Client: The target is a DUF1877 family protein from Propionibacteriaceae: MNLGLHFRLSDDQAAAVLAAAGDDDALMDAIALLEEDAGVYDRGCETDKAWDPIACALAPEGDRDEWPARGVIGGARSLQTDDDALWVTHLDPAETTEVAHYLAGLSDGDFSAAYRAMPAELRNPEFGPDEEAYALGWLGPLRTFFSDAAGAGEHVVFTVTF

The starting minibinder is: RYRYLNPYPSEEAIEEAFRFARGYPSEELAEAAEYLAEEGDELAKVIYYYLYRERGDKRYRALLR

Co-folded model of the target and the binder:
Amino acid sequence: MNLGLHFRLSDDQAAAVLAAAGDDDALMDAIALLEEDAGVYDRGCETDKAWDPIACALAPEGDRDEWPARGVIGGARSLQTDDDALWVTHLDPAETTEVAHYLAGLSDGDFSAAYRAMPAELRNPEFGPDEEAYALGWLGPLRTFFSDAAGAGEHVVFTVTF
Amino acid sequence: RYRYLNPYPSEEAIEEAFRFARGYPSEELAEAAEYLAEEGDELAKVIYYYLYRERGDKRYRALLR
């Protein structure tokens, strides 16, 4: 099920995930350990399926010119090799601070404008006309999550499996 | 892009399954999902998703990966 989850991680926790980069089985094992650690999981941020319309609206091109907006979901770098199996992205503490600042300045109106301006082929036809409001409902918790992670000087790792 | 690589289940199918699942105790849903999973039926994940999201049972997170 394609349910998005952001983790806020210490340097040591992030190093463990980064050590698995390029090895999708090791990466999956590392993510499972984070999810099973209640102290880590409870500080995370779920985005359900909303990670997709958020990423599409904020970074429709998926390139460096969309930084820091692309960092909200797509991070600064991807760690997986099989894009059909999972997507795991990473932000270091400085990058986390940049993304947190961006989200703090992004109003709901700014997001709605971005969603409405993106190419129509990026809209999920199975979700239909309620996708914008659905994505907005998850954006608020995500702002808080990034603010807290940045304030603690933490890494952020986004995960989704397919 | 990634959502189109994992096409099952549709949002309408999820909504319909959720309406149905609300009528049953969590224990009966868990038993049904376990049976469906043993049969290789992808519908098991929809029931696990309901228990995780709507009933607040975090134990099912691992079964959604």

Consultant: All structures and binding outcomes here are computed predictions rather than measurements.

Client: The first trial gives the binder Tyr4Asp, Leu5Val and Ser10Gln. What happens?

Consultant: These mutations are expected to hurt, so the starting design remains the parent sequence. Tyr4 lies against target Pro125 and Leu5 against target Asp84, while Ser10 only grazes target Glu126. Shrinking the first two may weaken the binder's N-terminal loop contacts, but the variant has no reliable placement to confirm that.

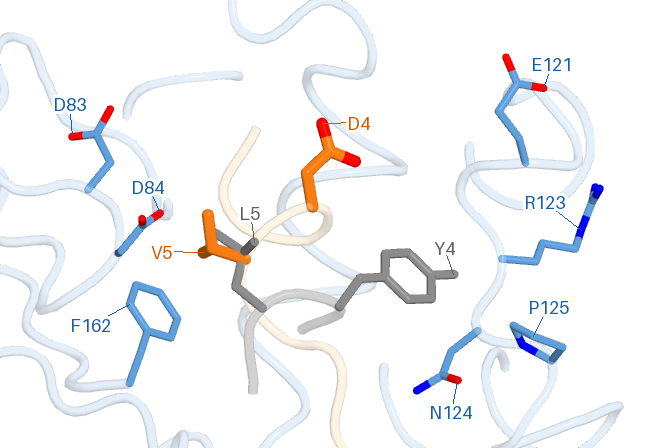
Leu5Val and Tyr4Asp near target Asp84 and Pro125, with old side chains gray, new ones orange and target residues blue. These views use one predicted model apiece and draw its polar contacts as dashes; a bond that most other predictions lack is treated as absent in the text.

Client: What about Tyr2Arg, Asn6Ala and Leu43Tyr?

Consultant: They are expected to help greatly, and all three enter the parent sequence. Tyr2 lay against target Trp51, Trp87 and Phe162; Arg2 keeps Phe162 and hydrogen-bonds to the target's Asp84 backbone. Ala6 gives up Asn6's contact with Phe162, and position 43, in helix 3, makes no lasting contact either way. Binder Arg1 now reaches target Trp87 and binder Tyr4 reaches target Asn2. The loop seems to settle differently, though no single mutation can take the credit.

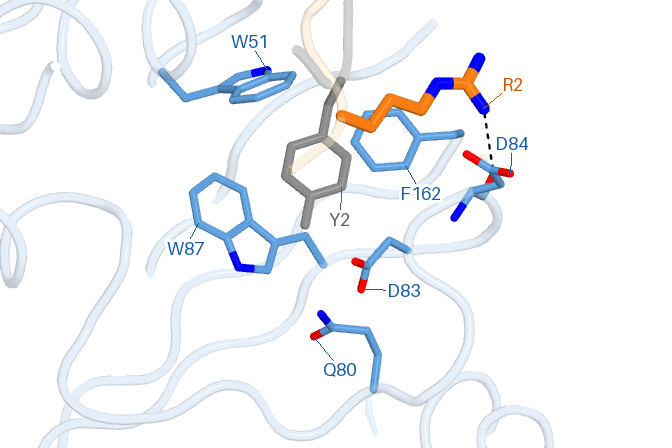
Tyr2Arg among target Trp51, Asp84, Trp87 and Phe162.

Client: And Arg2Glu, Glu11Arg, Leu64Ile and Arg65Tyr?

Consultant: That set is expected to hurt badly, leaving no dependable pose. Binder Glu11, in helix 1, forms a salt bridge with target Lys49, and binder Arg65 another with target Glu35. The mutations remove both pairings and put an acid where Arg2 meets target Asp84, so mismatched charge is a plausible cause.

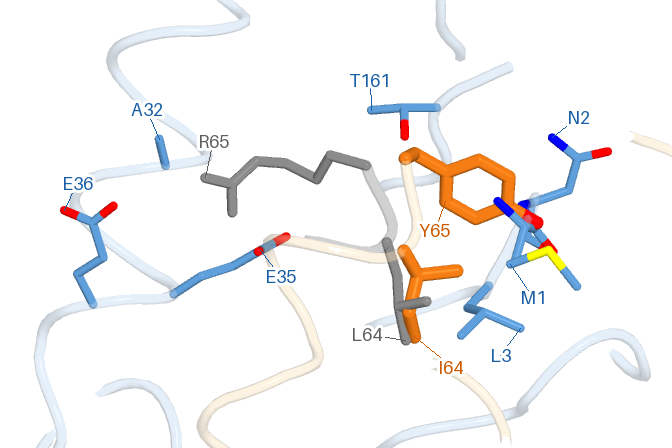
Arg65Tyr and Leu64Ile overlaid on the parent's pose, near target Met1, Leu3 and Glu35.

Client: How do Arg1Lys, Arg3Glu and Tyr4Arg fare?

Consultant: They are expected to hurt severely, and the binder's position becomes uncertain. In the parent, Arg1 rests on target Trp87, Arg3 pairs with target Asp52, and Tyr4 nestles among target Lys49, Trp51 and Phe127. Glutamate could repel Asp52, while arginine at position 4 would bring positive charge beside Lys49.

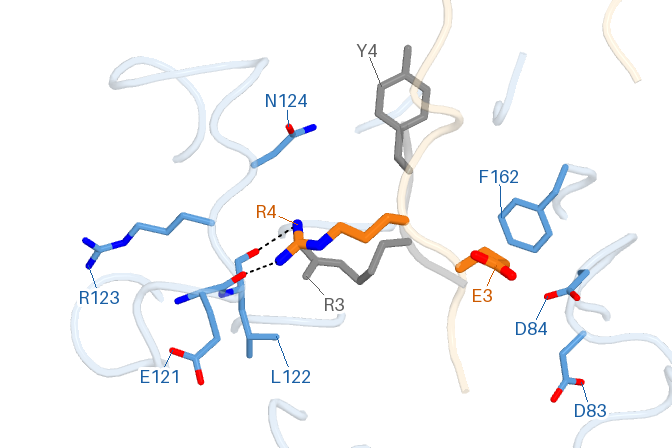
Tyr4Arg and Arg3Glu with target Asp84, Leu122 and Asn124.

Client: Suppose we take Arg3Leu, Pro7Lys, Lys45Leu and Arg65Lys.

Consultant: The combination is expected to hurt a great deal. Leu3 in the binder makes no lasting contact, forfeiting arginine's salt bridge to target Asp52 and hydrogen bond to the target's Leu122 backbone. Binder Arg2 also loses its hold on target Asp84. Lys65 still pairs with target Glu35, and contacts at positions 7 and 45 hardly change, so the loop's losses are the likelier explanation.

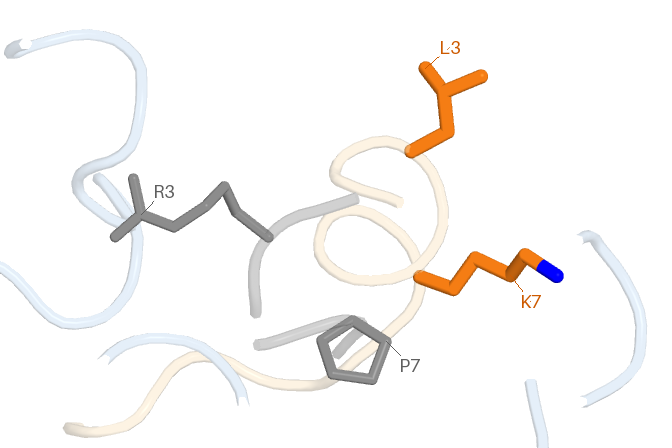
Arg3Leu and Pro7Lys with the old binder overlaid on the new pose, and no target residue near enough to draw.

Client: What comes of Arg2Tyr, Leu5Ala and Ala6Leu?

Consultant: They are expected to hurt considerably, with no trustworthy pose. Binder Leu5 and Ala6 only brush the target, whereas Arg2 engages target Asp84 and Phe162. Losing Arg2 may matter most, although the other mutations could alter the loop's shape.

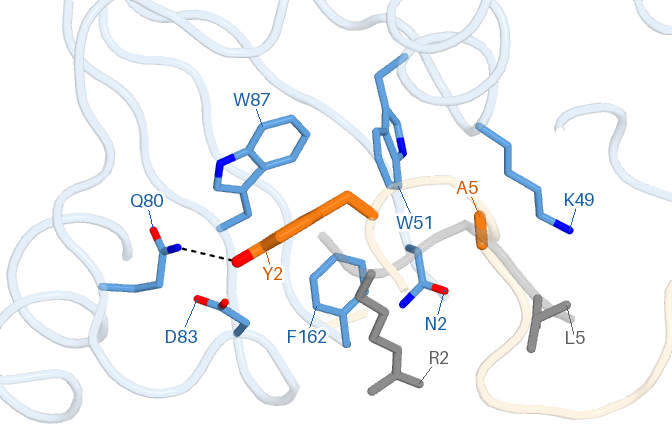
Arg2Tyr and Leu5Ala near target Asn2, Trp51, Trp87 and Phe162.

Client: Then Arg1Thr, Leu5Phe, Glu11Gln and Tyr52Arg?

Consultant: These are expected to hurt heavily, and the variant cannot be placed reliably. Threonine may be too short to reach target Trp87, and glutamine lacks the charge that pairs with target Lys49. Arg52 also replaces a helix 3 ring that covers target Leu3 and hydrogen-bonds to target Tyr41 and Glu46.

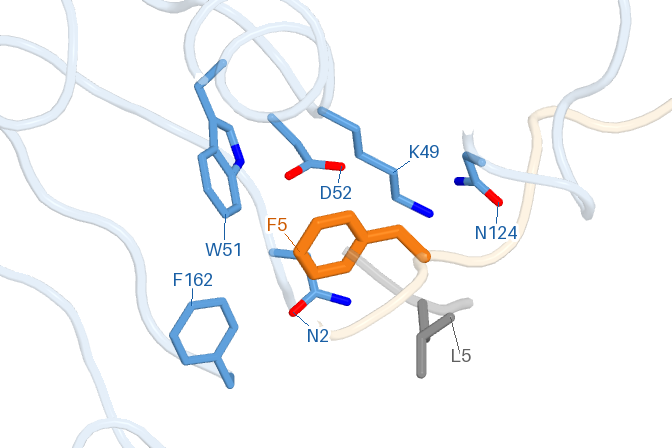
Leu5Phe near target Asn2, Lys49 and Trp51.

Client: What do Leu5His, Ala6Gly, Leu64Trp and Arg65Leu do?

Consultant: They are expected to hurt sharply; no convincing pose emerges. Binder Leu64, in helix 4, fits against target Met1 and Leu3 and shares a backbone hydrogen bond with Met1. Tryptophan might crowd that spot, Leu65 cannot form a salt bridge with target Glu35, and glycine may loosen the loop.

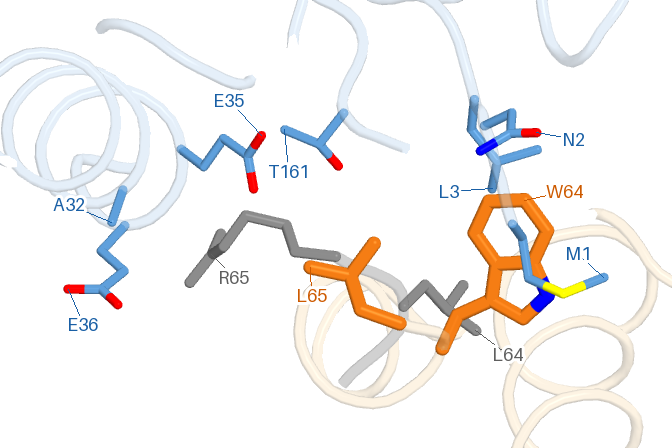
Arg65Leu and Leu64Trp overlaid on the parent's pose, near target Met1, Leu3 and Glu35.

Client: Consider Arg3Gln, Tyr4Phe, Tyr49Gln and Leu64Phe.

Consultant: Together they are expected to hurt badly, leaving the pose unresolved. Gln3 lacks the charge for target Asp52, and Phe4 lacks tyrosine's hydroxyl beside target Lys49. Binder Tyr49, in helix 3, covers target Met1 and Leu3 and hydrogen-bonds to target Asp48; glutamine offers less nonpolar surface there. Any of these, or the bulkier Phe64, could contribute.

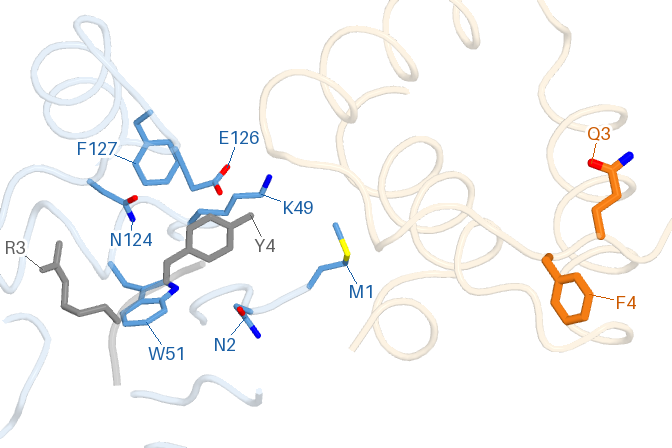
Tyr4Phe and Arg3Gln overlaid on the parent's pose, near target Lys49, Trp51 and Phe127.

Client: How about Leu5Glu, Glu31Arg, Lys45Met and Tyr52Phe?

Consultant: They are expected to help, and all four join the parent sequence. Met45 lies against target Met1, which lysine only grazed, plausibly a better nonpolar match. Phe52 gives up the hydrogen bonds to target Tyr41 and Glu46 but still touches target Leu3 and Glu46. Binder Arg61 gains a salt bridge with Glu46, perhaps taking over from the lost hydroxyl. Glu5 merely brushes target Asn2 and Arg31, in helix 2, has no lasting contact. Individual contributions remain unknown.

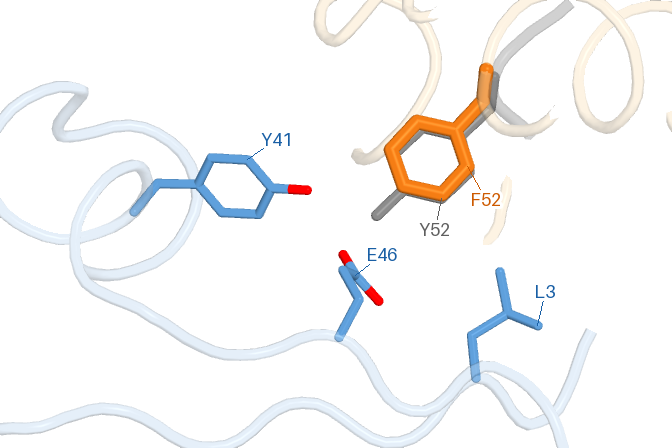
Tyr52Phe beside target Leu3, Tyr41 and Glu46.

Client: What follows from Arg1Leu, Glu5Asp and Tyr49Val?

Consultant: This trial is expected to hurt greatly, with no credible placement. In the current parent, Arg1 pairs with target Asp52 as well as touching target Trp87, and leucine cannot supply that charge. Val49 would offer less cover for target Met1 and Leu3, and no hydrogen bond to target Asp48.

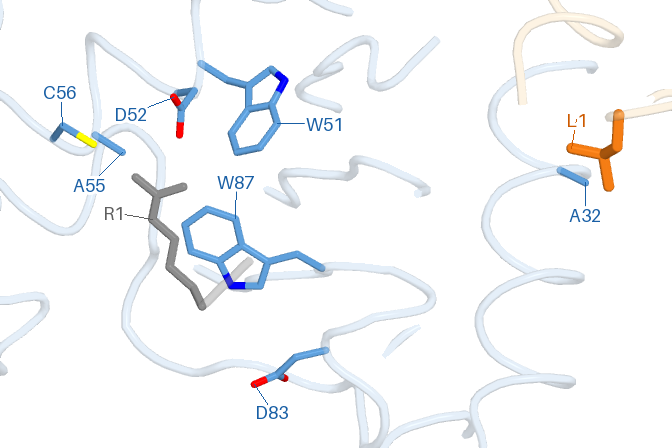
Arg1Leu overlaid on the parent's pose, near target Asp52 and Trp87.

Client: And Pro7Glu, Ile14Val and Tyr49Phe?

Consultant: They are expected to hurt severely, and the pose is unreliable. All three parent residues touch target Met1, from the loop, helix 1 and helix 3. Replacing proline and shortening isoleucine may open that enclosure, while Phe49 lacks the hydroxyl for target Asp48.

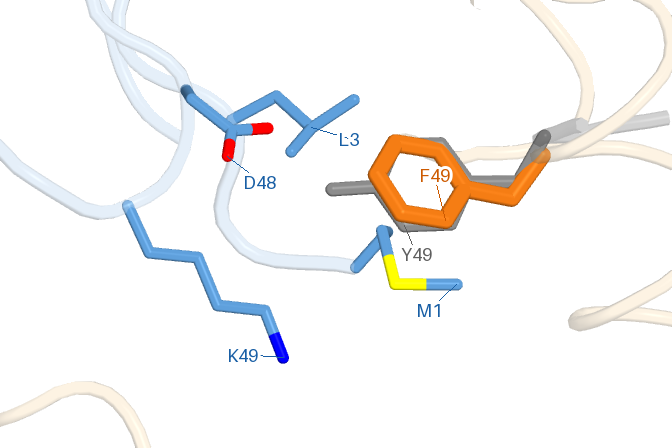
Tyr49Phe beside target Met1, Leu3, Asp48 and Lys49.

Client: What happens with Tyr4His, Glu11Met and Ile14Arg?

Consultant: These are expected to hurt substantially. The binder shifts, and His4 keeps none of tyrosine's steady contacts. Met11 touches target Phe127 instead of pairing with target Lys49, and Arg14 leaves target Met1. Binder Arg2 and Arg3 also lose their hydrogen bonds to the target backbone, suggesting the loop's contacts depend on one another.

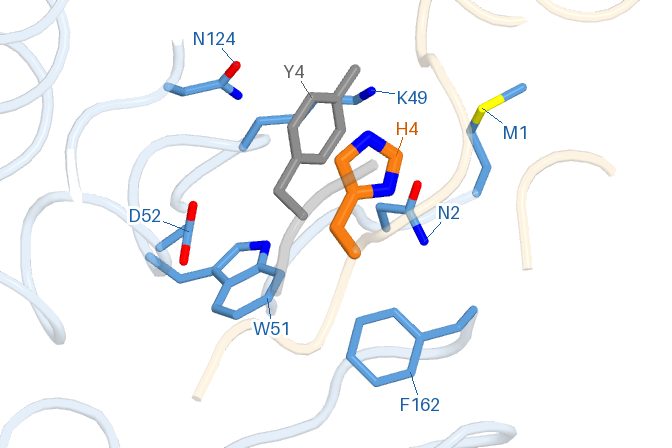
Tyr4His near target Asn2, Lys49, Trp51 and Asp52.

Client: Take Arg1Trp, Tyr49Asp and Arg61Ile.

Consultant: That combination is expected to hurt badly, without a dependable pose. Binder Arg61, in helix 4, bridges target Glu35 and Glu46 and hydrogen-bonds to the target's Leu3 backbone; isoleucine's side chain can do neither. Trp1 drops the charge facing target Asp52, and Asp49 could repel target Asp48.

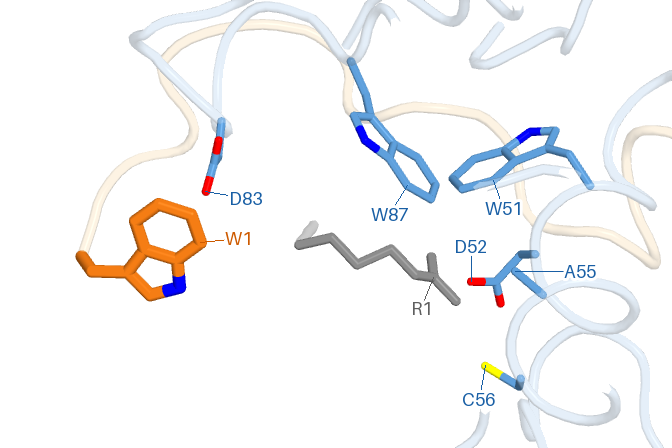
Arg1Trp overlaid on the parent's pose, near target Trp51, Asp52 and Trp87.

Client: What about Ala6Ser, Ile14Leu, Arg61Leu and Arg65Lys?

Consultant: They are expected to hurt a lot, and placement is again uncertain. Leu61 removes the charge between target Glu35 and Glu46, which seems the most drastic change. The others are milder, but alter residues touching target Glu126, Met1 and, at position 65, Glu35 and Glu36.

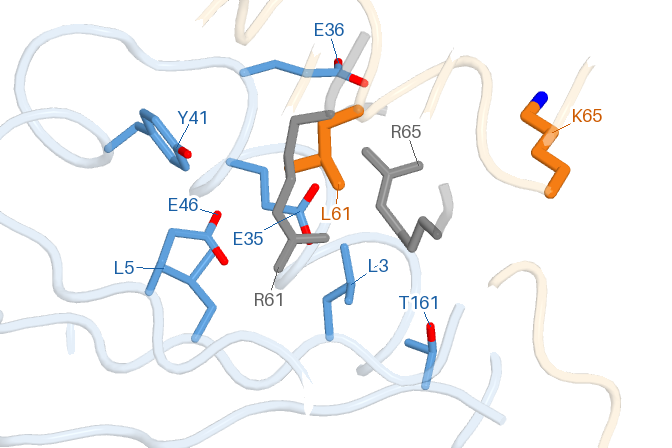
Arg65Lys and Arg61Leu overlaid on the parent's pose, near target Glu35, Glu36 and Glu46.

Client: How do Tyr4Lys, Val46Arg and Arg53Lys turn out?

Consultant: They are expected to hurt markedly. Lys4 abandons tyrosine's site around target Trp51 and Phe127 for target Asp84 and Phe162, while binder Arg2 loses those partners. In helix 3, Arg46 loses a faint touch on target Met1, and Lys53 preserves the salt bridge to target Asp48. The displaced loop is therefore the likelier problem.

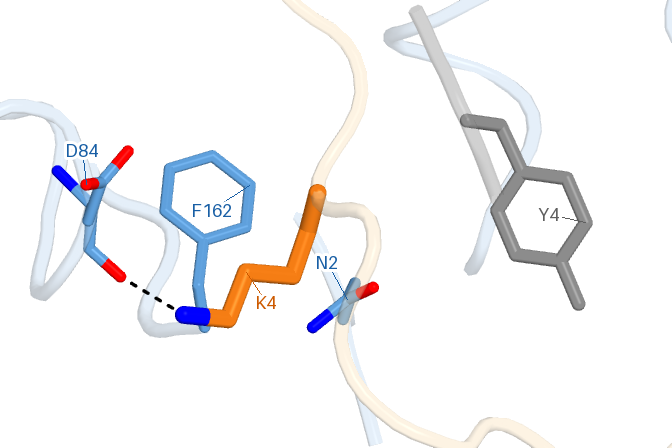
Tyr4Lys with the old binder overlaid on the new pose, near target Asn2, Asp84 and Phe162.

Client: And Arg1Val, Glu11Tyr, Phe52Arg and Lys58His?

Consultant: These are expected to hurt heavily, yielding no reliable pose. Val1 and Tyr11 cannot maintain the salt bridges with target Asp52 and Lys49. Arg52 puts charge where a ring covers target Leu3, and histidine may not reproduce Lys58's contact with target Tyr41.

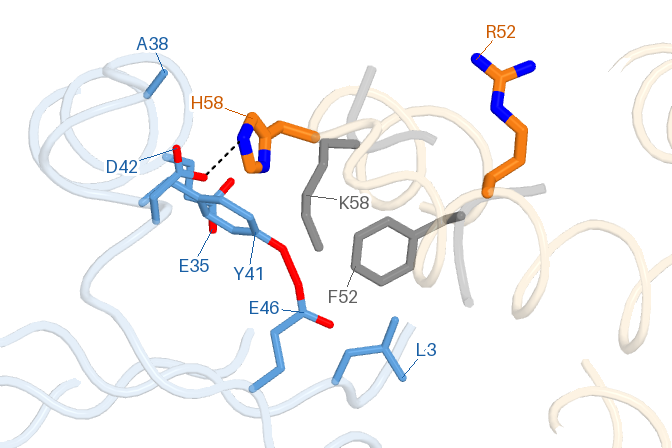
Phe52Arg and Lys58His near target Leu3, Tyr41 and Glu46.

Client: What of Glu5Leu, Met45Asp and Arg53Tyr?

Consultant: The trial is expected to hurt greatly, with the pose in doubt. Asp45 would set a charge against nonpolar target Met1, and Tyr53 cannot form a salt bridge with target Asp48. Binder Glu5 scarcely meets the target, so contacts say little about its replacement.

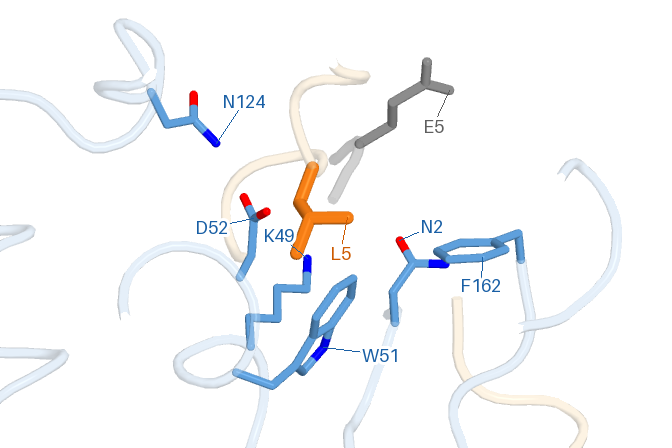
Glu5Leu near target Asn2, Lys49 and Trp51.

Client: How do Ala6Ile, Lys58Ile, Arg61Gly and Arg65Met fare?

Consultant: They are expected to hurt severely, and no trustworthy pose results. The binder loses three positive charges near its C-terminus, including those paired with target Glu35, Glu36 and Glu46. Glycine may also destabilize helix 4, and Ile6 adds bulk beside target Glu126.

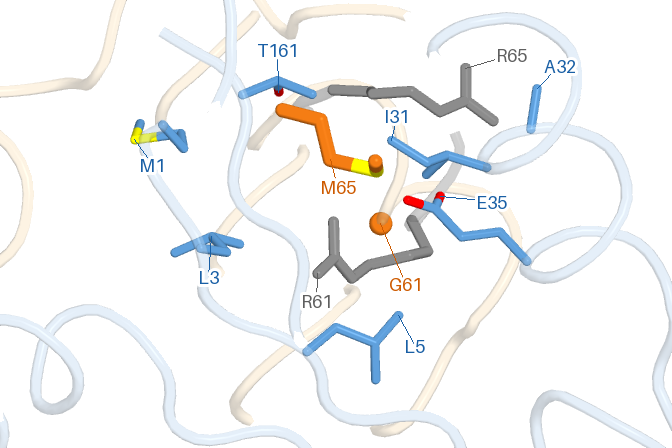
Arg65Met and Arg61Gly overlaid on the parent's pose, near target Leu3, Ala32 and Glu35.

Client: Which design comes out best overall?

Consultant: The one carrying Tyr2Arg, Leu5Glu, Asn6Ala, Glu31Arg, Leu43Tyr, Lys45Met and Tyr52Phe. It is predicted to bind far better than the start, with a confidently modelled interface: RRRYEAPYPSEEAIEEAFRFARGYPSEELARAAEYLAEEGDEYAMVIYYYLFRERGDKRYRALLR

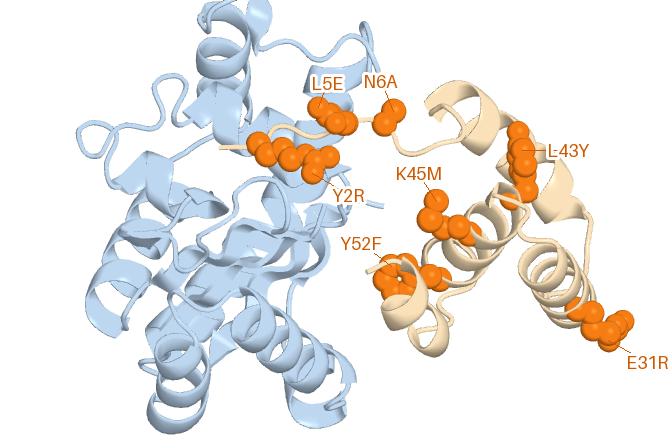
The final complex, with the target pale blue, the binder pale orange and side chains differing from the start as orange spheres.

Client: So what does this target want from a binder?

Consultant: The predictions favor an N-terminal loop with arginines at positions 1 to 3, engaging target Asp52, Asp84 and Trp87, followed by Tyr4 against target Trp51 and Phe127. They favor nonpolar cover for target Met1 and Leu3, supplied by binder Pro7, Ile14, Met45, Tyr49, Phe52 and Leu64, with Tyr49 also hydrogen-bonding to target Asp48.

Around that patch, they favor complementary charges: binder Glu11 for target Lys49, Arg53 for target Asp48, Arg61 for target Glu35 and Glu46, and Arg65 for target Glu35 and Glu36. They disfavor neutralizing or reversing those charges, replacing Tyr4 or Tyr49, and adding charge against target Met1 or Leu3. Since every trial combines mutations, these preferences are inferred from groups of changes.